# Side-chain replacements in a nanobody against a bacterial mRNA interferase

Target, a bacterial mRNA interferase: MSRVREAPIAPAVRRRGEIWFADLDPIVGREQAGRRPVLIISDDTFSNGPADLVIVCPMTSTLRPIRSFVVIAPPEGGVTVPSAIMCHQVRTISVKRLIERWGAVSGATQQKVSDIVRILIP

Starting nanobody, numbered sequentially along its chain: EVQLLESGGGEVQPGGSLRLSCAASGFTIRNYAMSWYRQAPGKQREWVSEINRDGITAYAESVKGRFTISRDNAKNTLYLQMSSLRAEDTAVYYCAKRPASDDSFLPDHWGQGTLVTVKP

This is the structural model for those sequences.
């Protein structure tokens, strides 16, 4: 059974590829915590839908040589320091956790992130 | 008390080289991400380069291949080797320290800056 994808509603408040500063507390266990930027990876229709949810990858300013990190440098995405998108920390969060839009990443960065997430969740 | 003191700025011809130094006191630079920023007249301060505690370096696209960040942990000193300098590199250059926390996305301490002027 096939599905037809609906076009995004314009104007969209939250878009795939945008980086938003977010409050990820409280957390449990080894989840990434704290106030930090996140990359929205969910499509625009879902991200602006009635569930009030987005799927994101949190970011860290501590760069490590980890295969699931995608590093971006200022000014990409509105970051002010080199930052890594933690593709292994993909999670669904409430849109109410989003505080402020910082910017958007390039298409190449979006592709890199998508590729890694697909490897981790085949 | 954390202090950062930049030096090595000056006037240079296009295509020339300069080495900036940032002497740190009150902390051990090996344990922190250390950065260079610059601010040209009338422009916002922009990120130039960073070296983290694991020795991983990053550079702004505008300086890749021309600038090299390094540190000497024994001297507690950060460096920026600048080569192939251009007029657009004219700016006050600042050394900056980030806190040890992985949820910090801004520097917590800045030097006073050193002026680099690339003459036409």
């Amino acid at each position: 059974m096939s599905r037809v994808r609906e076009a995004p509603i314009a104007p969209a408040v939250r878009r795939r590829g945008e980086i938003w500063f977010a409050d990820l507390d409280p957390i449990v266990g080894r989840e990434q915590a704290g106030r930090r930027p996140v990359l929205i990876i969910s499509d625009d229709t879902f991200s602006n839908g009635p569930a009030d949810l987005v799927i994101v990858c949190p970011m860290t300013s501590t760069l490590r040589p980890i295969r699931s990190f995608v590093v971006i440098a200022p000014p990409e995405g509105g970051v002010t320091v080199p930052s890594a998108i933690m593709c292994h920390q993909v999670r669904t969060i409430s849109v109410k956790r989003l505080i402020e839009r910082w910017g958007a990443v390039s298409g190449a960065t979006q592709q890199k992130v998508s590729d890694i997430v697909r490897i981790l969740i085949p | 008390e954390v202090q950062l003191l930049e030096s090595g700025g000056g006037e240079v011809q296009p295509g020339g080289s300069l080495r900036l130094s940032c002497a740190a006191s009150g902390f051990t630079i090996r344990n922190y991400a250390m950065s260079w920023y610059r601010q040209a007249p009338g422009k916002q301060r922009e990120w130039v380069s960073e070296i983290n505690r694991d020795g991983i370096t990053a550079y702004a696209e505008s300086v890749k291949g021309r600038f090299t960040i390094s540190r000497d942990n024994a001297k507690n000193t950060l460096y920026l080797q600048m080569s192939s300098l251009r007029a657009e590199d004219t700016a006050v250059y600042y050394c900056a320290k980030r806190p040890a926390s992985d949820d910090s996305f801004l520097p917590d301490h800045w030097g006073q800056g050193t002026l680099v002027t690339v003459k036409p």

All structures and outcomes reported here came from computational prediction, and no affinity was measured.

## Round 1: p.Ile56Tyr/p.Phe105Leu

The variant p.Ile56Tyr/p.Phe105Leu was predicted to bind more weakly than the starting design, which remained the current lead. In the binder's CDR2, Ile56 had rested against target Arg64 and Pro65. In CDR3, Phe105 had nestled among target Arg36, Pro37, Thr60, Ser61, Val81 and Trp102, with its backbone hydrogen-bonded to Thr80. The variant could not be placed reliably. Leucine may have filled the aromatic ring's site poorly, but the two replacements were not separated.

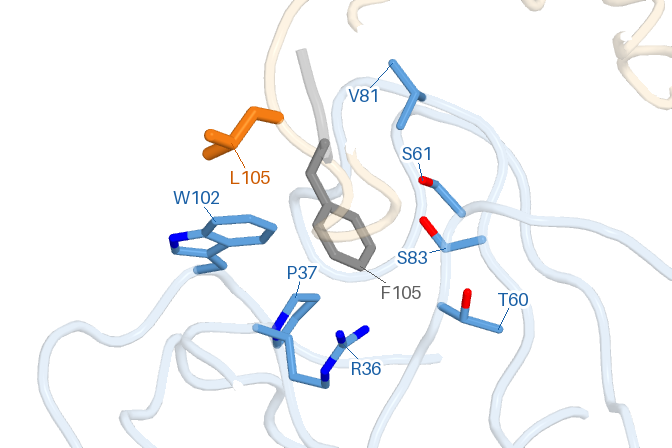
Close-up of p.Phe105Leu, with the old side chain in gray, the new one in orange and target residues, including Arg36, Pro37 and Trp102, in blue. Here and below, any dashes link polar atoms that lie close in one sampled model; a bond that most other predictions lack is treated as absent in the text.

## Round 2: p.Asp102Glu

With p.Asp102Glu in CDR3, predicted affinity was essentially unchanged, and the replacement was not kept. Binder Asp102 had hydrogen-bonded through its backbone to target Ser61. Glutamate preserved that bond, added a backbone bond to target Thr62 and formed a salt bridge with target Arg64. The cost of ordering and desolvating a longer charged side chain may have offset these gains.

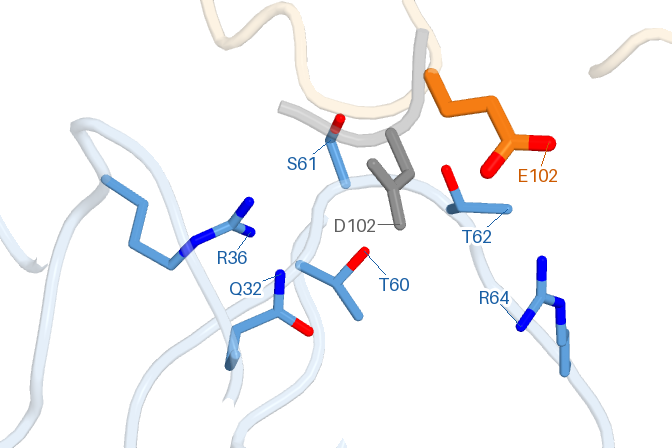
The p.Asp102Glu site with target Arg36, Ser61, Thr62 and Arg64.

## Round 3: p.Glu50Trp/p.Ile56Thr

The CDR2 pair p.Glu50Trp/p.Ile56Thr was strongly disfavored by the calculation. In the current lead, Glu50 lay against target Pro82, and Ile56 against target Arg64 and Pro65. No dependable binding mode emerged for the variant. Tryptophan could have crowded Pro82, or the smaller, more polar threonine could have given up nonpolar contact.

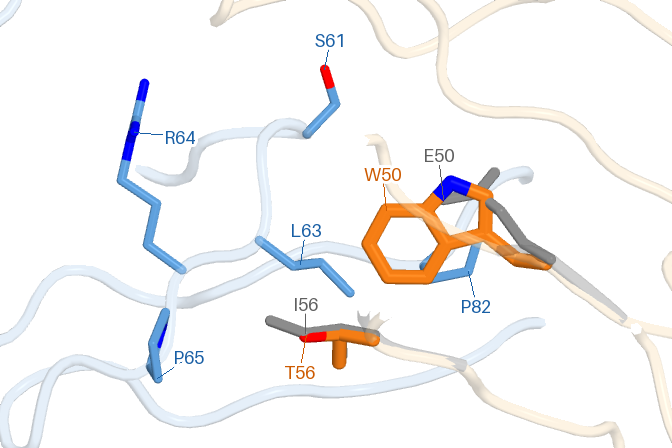
The p.Glu50Trp/p.Ile56Thr variant overlaid on the current lead's pose, near target Arg64, Pro65 and Pro82.

## Round 4: p.Glu50His/p.Tyr59Glu

Predicted affinity decreased sharply with p.Glu50His/p.Tyr59Glu, both in CDR2. Binder Glu50 had contacted target Pro82, whereas Tyr59 had only grazed target Ala73. The pair put a ring in place of one carboxylate and a carboxylate in place of another ring. The resulting model was too uncertain to show which exchange mattered.

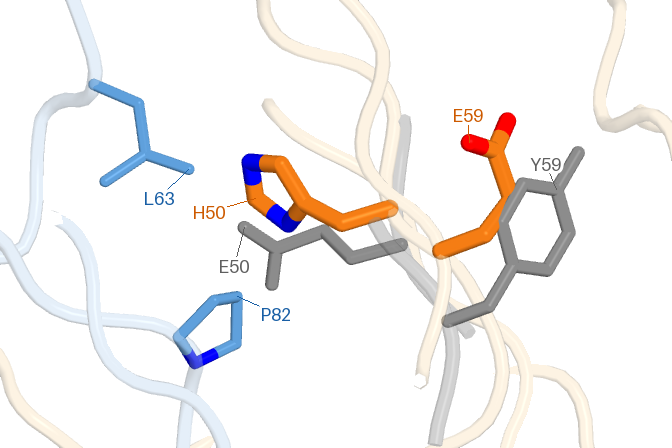
The p.Glu50His/p.Tyr59Glu replacements with target Leu63 and Pro82.

## Round 5: p.Ile56Asp

The single replacement p.Ile56Asp was predicted to destabilize the complex greatly. Isoleucine had lain along target Arg64 and Pro65, so an acid might have been expected to pair with the arginine, yet the variant found no well-defined position. This suggested that the patch suited nonpolar contact with the proline ring and the arginine's aliphatic stem, which a short carboxylate could not supply.

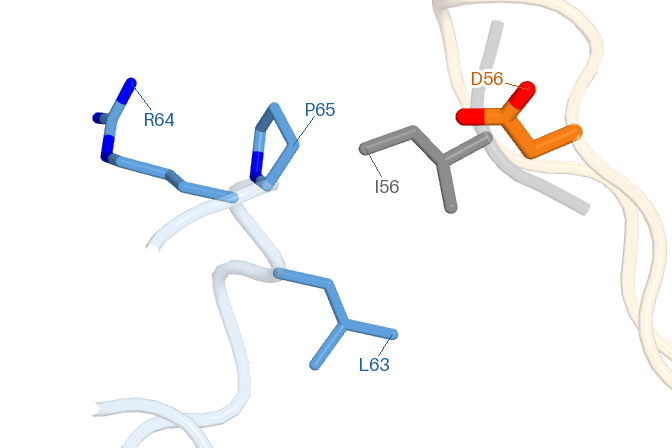
The p.Ile56Asp site beside target Leu63, Arg64 and Pro65.

## Round 6: p.Glu50Trp/p.Phe105Tyr

The combination p.Glu50Trp/p.Phe105Tyr was computed to be highly unfavorable. It added bulk where binder Glu50 had met target Pro82, and a hydroxyl where Phe105 had sat among target Pro37, Val81, Trp102 and their neighbors. New contacts could not be assigned with confidence. Both variants carrying Trp50 fared badly, which cast suspicion on it, although neither tested it alone.

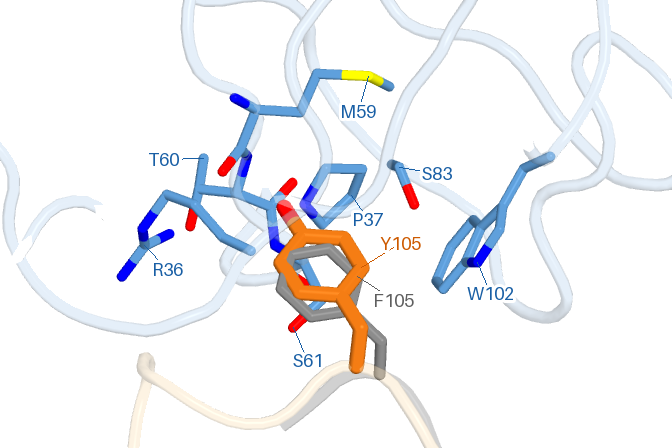
The p.Phe105Tyr site among target Arg36, Pro37, Met59 and Trp102.

## Round 7: p.Asn52Asp

A binder carrying p.Asn52Asp in CDR2 was predicted to bind far more weakly. Asn52 had hydrogen-bonded to the backbone of target Leu63, and the variant had no trustworthy placement. Aspartate has nearly the same shape as asparagine but is charged and lacks the amide's donor group, so a need for a neutral hydrogen-bond donor was a plausible explanation.

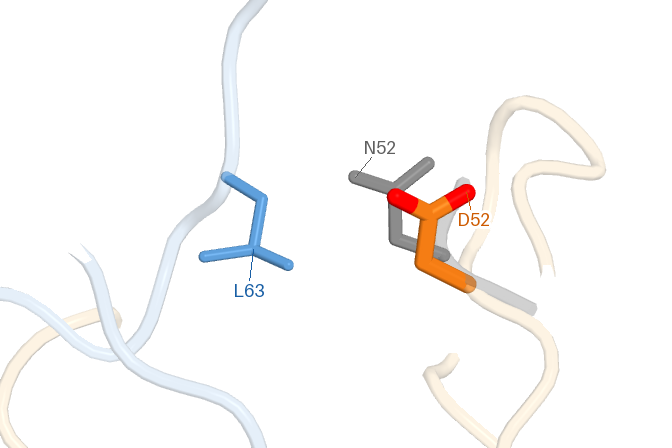
The p.Asn52Asp site next to target Leu63.

## Round 8: p.Asn52Trp/p.Asp102Tyr

The calculation heavily disfavored p.Asn52Trp/p.Asp102Tyr. Large aromatics replaced two small polar binder residues, Asn52 at the backbone of target Leu63 and Asp102 at target Ser61, and the complex was no longer modelled convincingly. Loss of the asparagine's hydrogen bond would fit round 7, but a contribution from the tyrosine could not be excluded.

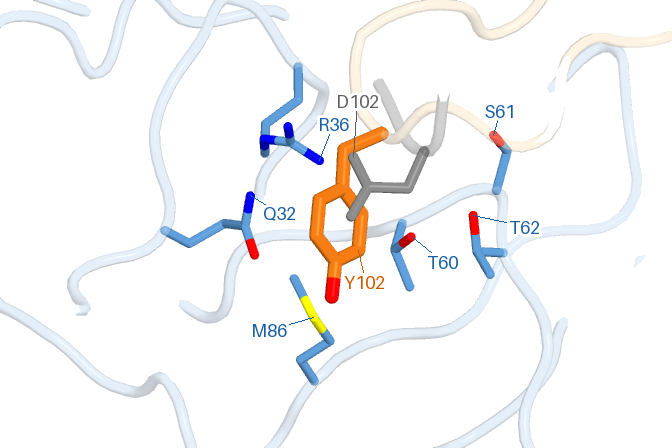
The p.Asp102Tyr site with target Gln32, Arg36, Thr60 and Ser61.

## Round 9: p.Arg98Trp

In CDR3, p.Arg98Trp caused a large decrease in predicted affinity. Binder Arg98 had hydrogen-bonded to both the backbone and the side chain of target Ser61 while leaning on target Val81. The variant's position remained unresolved. A rigid indole probably could not reproduce the arginine's combination of a flexible nonpolar stem and a tip rich in hydrogen-bond donors.

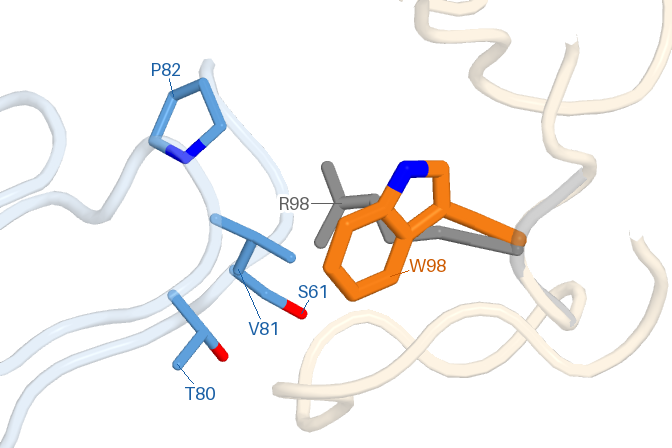
The p.Arg98Trp variant superposed on the current lead's pose, with target Ser61, Thr80, Val81 and Pro82.

## Round 10: p.Arg98Tyr/p.Asp102Ser

Together, p.Arg98Tyr/p.Asp102Ser were predicted to destabilize the complex severely. Both original binder residues had bonded to target Ser61, and no credible arrangement was obtained without them. Serine could in principle have kept the backbone bond made by Asp102, whereas tyrosine could hardly mimic arginine. Position 98 was thus the likelier cause, though it was not isolated here.

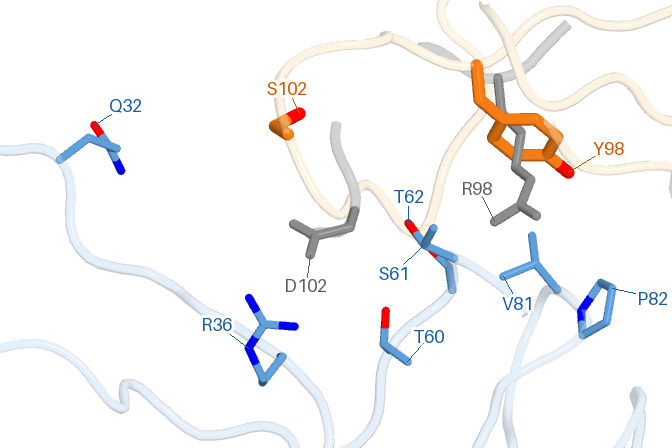
The p.Arg98Tyr/p.Asp102Ser replacements with target Arg36, Ser61 and Val81.

## Round 11: p.Arg98Asp/p.Asp102Asn

Much weaker binding was predicted for p.Arg98Asp/p.Asp102Asn. The pair shortened and reversed the charge of the binder side chain that had reached target Ser61 and Val81, and it neutralized binder Asp102. The new contacts were indeterminate. Every variant lacking Arg98 did poorly, consistent with a need for its reach and donor groups.

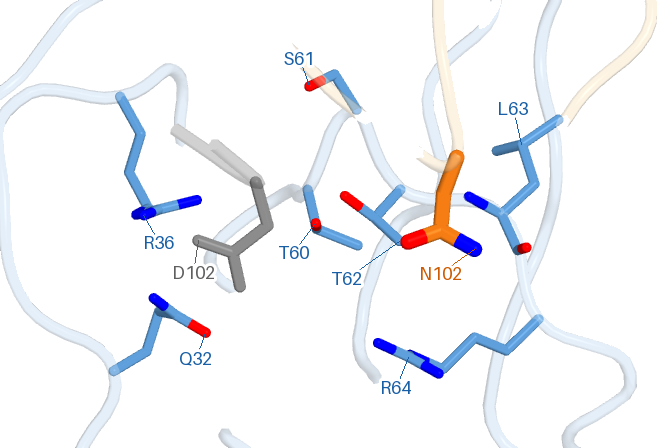
The p.Asp102Asn site, with the variant laid over the current lead's pose, near target Arg36, Ser61 and Arg64.

## Round 12: p.Phe105Asn

The replacement p.Phe105Asn was computed to be unfavorable. A small polar amide took the place of the ring that had spanned the target surface around Arg36, Pro37, Val81 and Trp102, and the binder could not be positioned with certainty. Reduced nonpolar contact was the probable reason, as it may also have been for leucine in round 1.

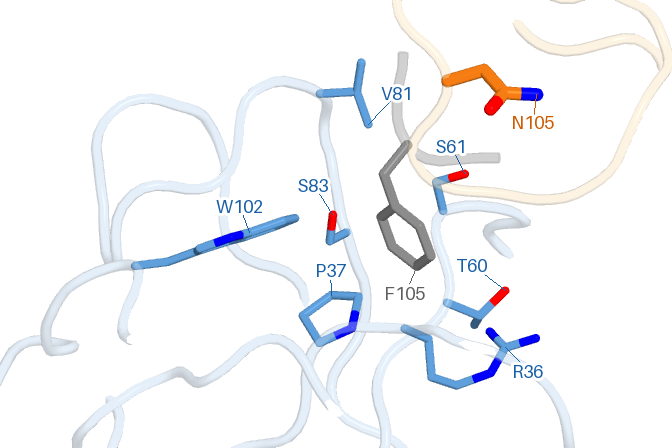
The p.Phe105Asn site among target Arg36, Pro37, Val81 and Trp102.

## Round 13: p.Glu50Lys

Predicted affinity fell steeply with p.Glu50Lys, so the starting design was still the current lead. Binder Glu50 had rested against target Pro82, and the lysine variant yielded no reliable complex. That contact alone did not explain so large an effect, although the result suggested that the glutamate's charge or shape mattered.

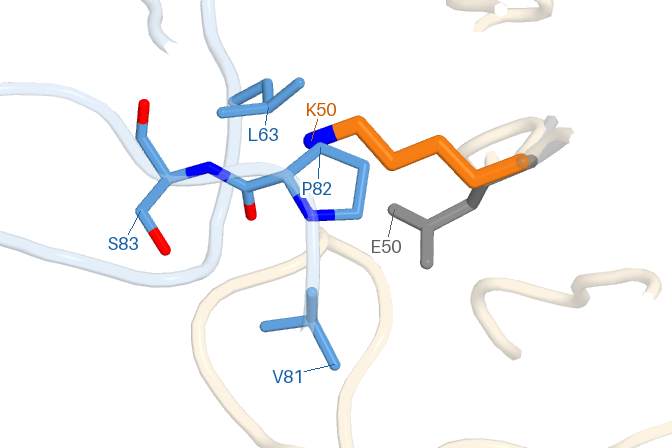
The p.Glu50Lys variant overlaid on the current lead's pose, beside target Leu63, Val81, Pro82 and Ser83.

## Round 14: p.Asp103Ser

The CDR3 replacement p.Asp103Ser was predicted to stabilize the complex, and this variant became the current lead. Asp103 had only brushed target Arg35 and Arg36, and serine made similarly light contact with these and with target Ser61. The clearer change was at neighboring binder Asp102, which gained a salt bridge with target Arg36 and a backbone-to-backbone hydrogen bond with Ser61. A small neutral residue may have let the loop settle into a better position.

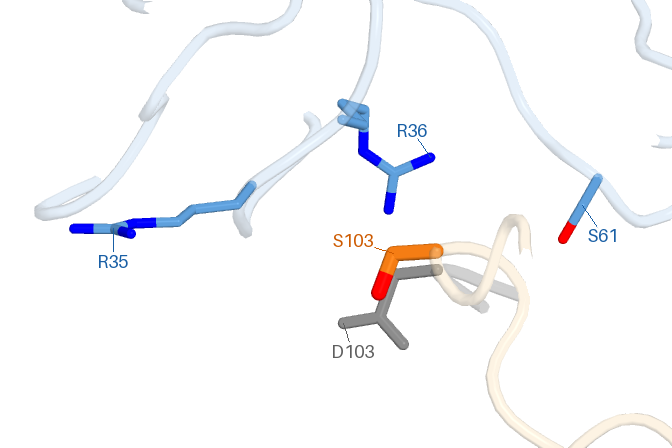
The p.Asp103Ser site with target Arg35, Arg36 and Ser61.

## Round 15: p.Ser103Tyr

At the same position, p.Ser103Tyr was disfavored by the calculation, and serine was retained. Tyrosine pressed against target Arg36, which serine had merely skimmed, but binder Asp102 lost a backbone hydrogen bond to target Thr60. The larger side chain appeared to gain its own contact at the expense of the loop's fit.

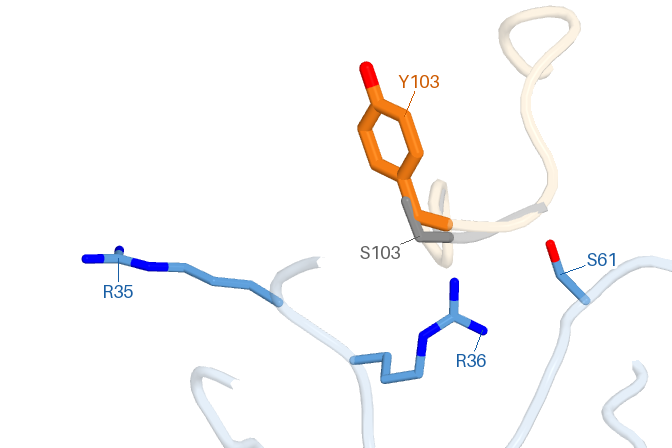
The p.Ser103Tyr site with target Arg35, Arg36 and Ser61.

## Round 16: p.Ala58Val

With p.Ala58Val in CDR2, the binder was predicted to bind more tightly, and valine was carried forward alongside Ser103. Like alanine, it lay against target Pro82. Elsewhere, binder Phe105 gained contact with target Ser83, while Arg98 lost its hydrogen bond to the side chain of target Ser61. The branched side chain may have covered the proline ring more fully, helping to outweigh that loss.

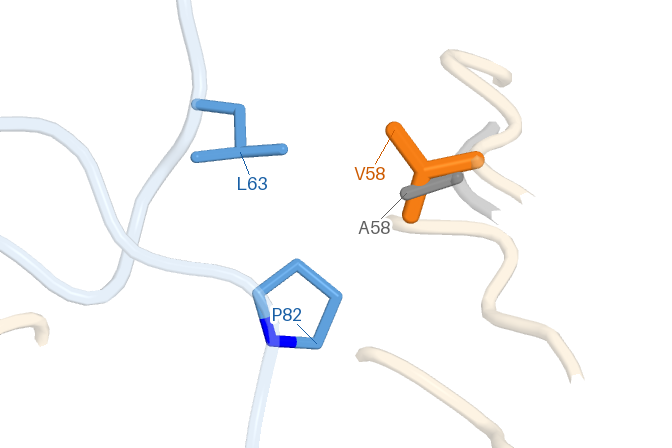
The p.Ala58Val site beside target Leu63 and Pro82.

## Round 17: p.Ser104Ala/p.Leu106Tyr

Predicted affinity increased with the CDR3 pair p.Ser104Ala/p.Leu106Tyr, and both replacements were kept. Ala104 preserved the backbone hydrogen bond to target Ser61, which had not required serine's hydroxyl. Tyr106 maintained leucine's contact with target Thr80 and also reached target Trp102. Binder Ser103 gained a backbone bond to Ser61, while Phe105 lost contact with target Val81. The added aromatic contact was a plausible benefit, but neither replacement was tested alone.

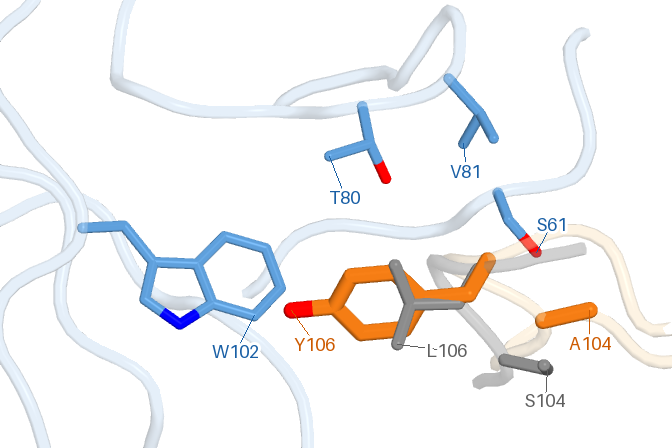
The p.Ser104Ala/p.Leu106Tyr replacements with target Ser61, Thr80, Val81 and Trp102.

## Final design: p.Ala58Val/p.Asp103Ser/p.Ser104Ala/p.Leu106Tyr

The best design overall had this sequence: EVQLLESGGGEVQPGGSLRLSCAASGFTIRNYAMSWYRQAPGKQREWVSEINRDGITVYAESVKGRFTISRDNAKNTLYLQMSSLRAEDTAVYYCAKRPASDSAFYPDHWGQGTLVTVKP

It was predicted to bind far more tightly than the starting nanobody, although confidence in its modelled interface was only moderate.

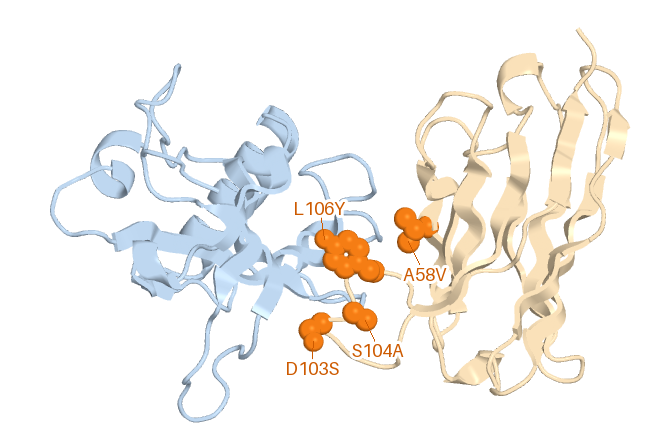
The whole final complex, with the target in pale blue, the binder in pale orange and the side chains that differ from the start as orange spheres.

## What the predictions favored

The predictions favored a CDR3 whose backbone, from binder Ser101 to Ala104, hydrogen-bonded to target Ser61, with Asp102 forming a salt bridge to target Arg36. At binder position 103, small neutral serine was preferred to aspartate or tyrosine. Long, donor-rich Arg98 linked the backbone of target Ser61 with Val81. Aromatic residues completed the loop's contacts, with Phe105 against target Arg36, Pro37, Met59, Thr60, Ser61 and Trp102, and Tyr106 against target Thr80 and Trp102.

Around target Pro82, the favored binder residues were Glu50, a compact nonpolar Val58 and framework Trp47, which also covered target Ala73 and Pro74. Binder Asn52 and framework Tyr37 supplied neutral hydrogen bonds to the target backbone at Leu63 and Thr80, respectively. The two framework residues were never varied.

The calculations argued against replacing binder Arg98 or Glu50, placing aspartate at position 52 or 56, exchanging Phe105 for a small polar residue, or adding bulk at position 103. An extra contact did not by itself raise predicted affinity, and the favored replacements were those that left these anchors in place and adjusted the residues around them.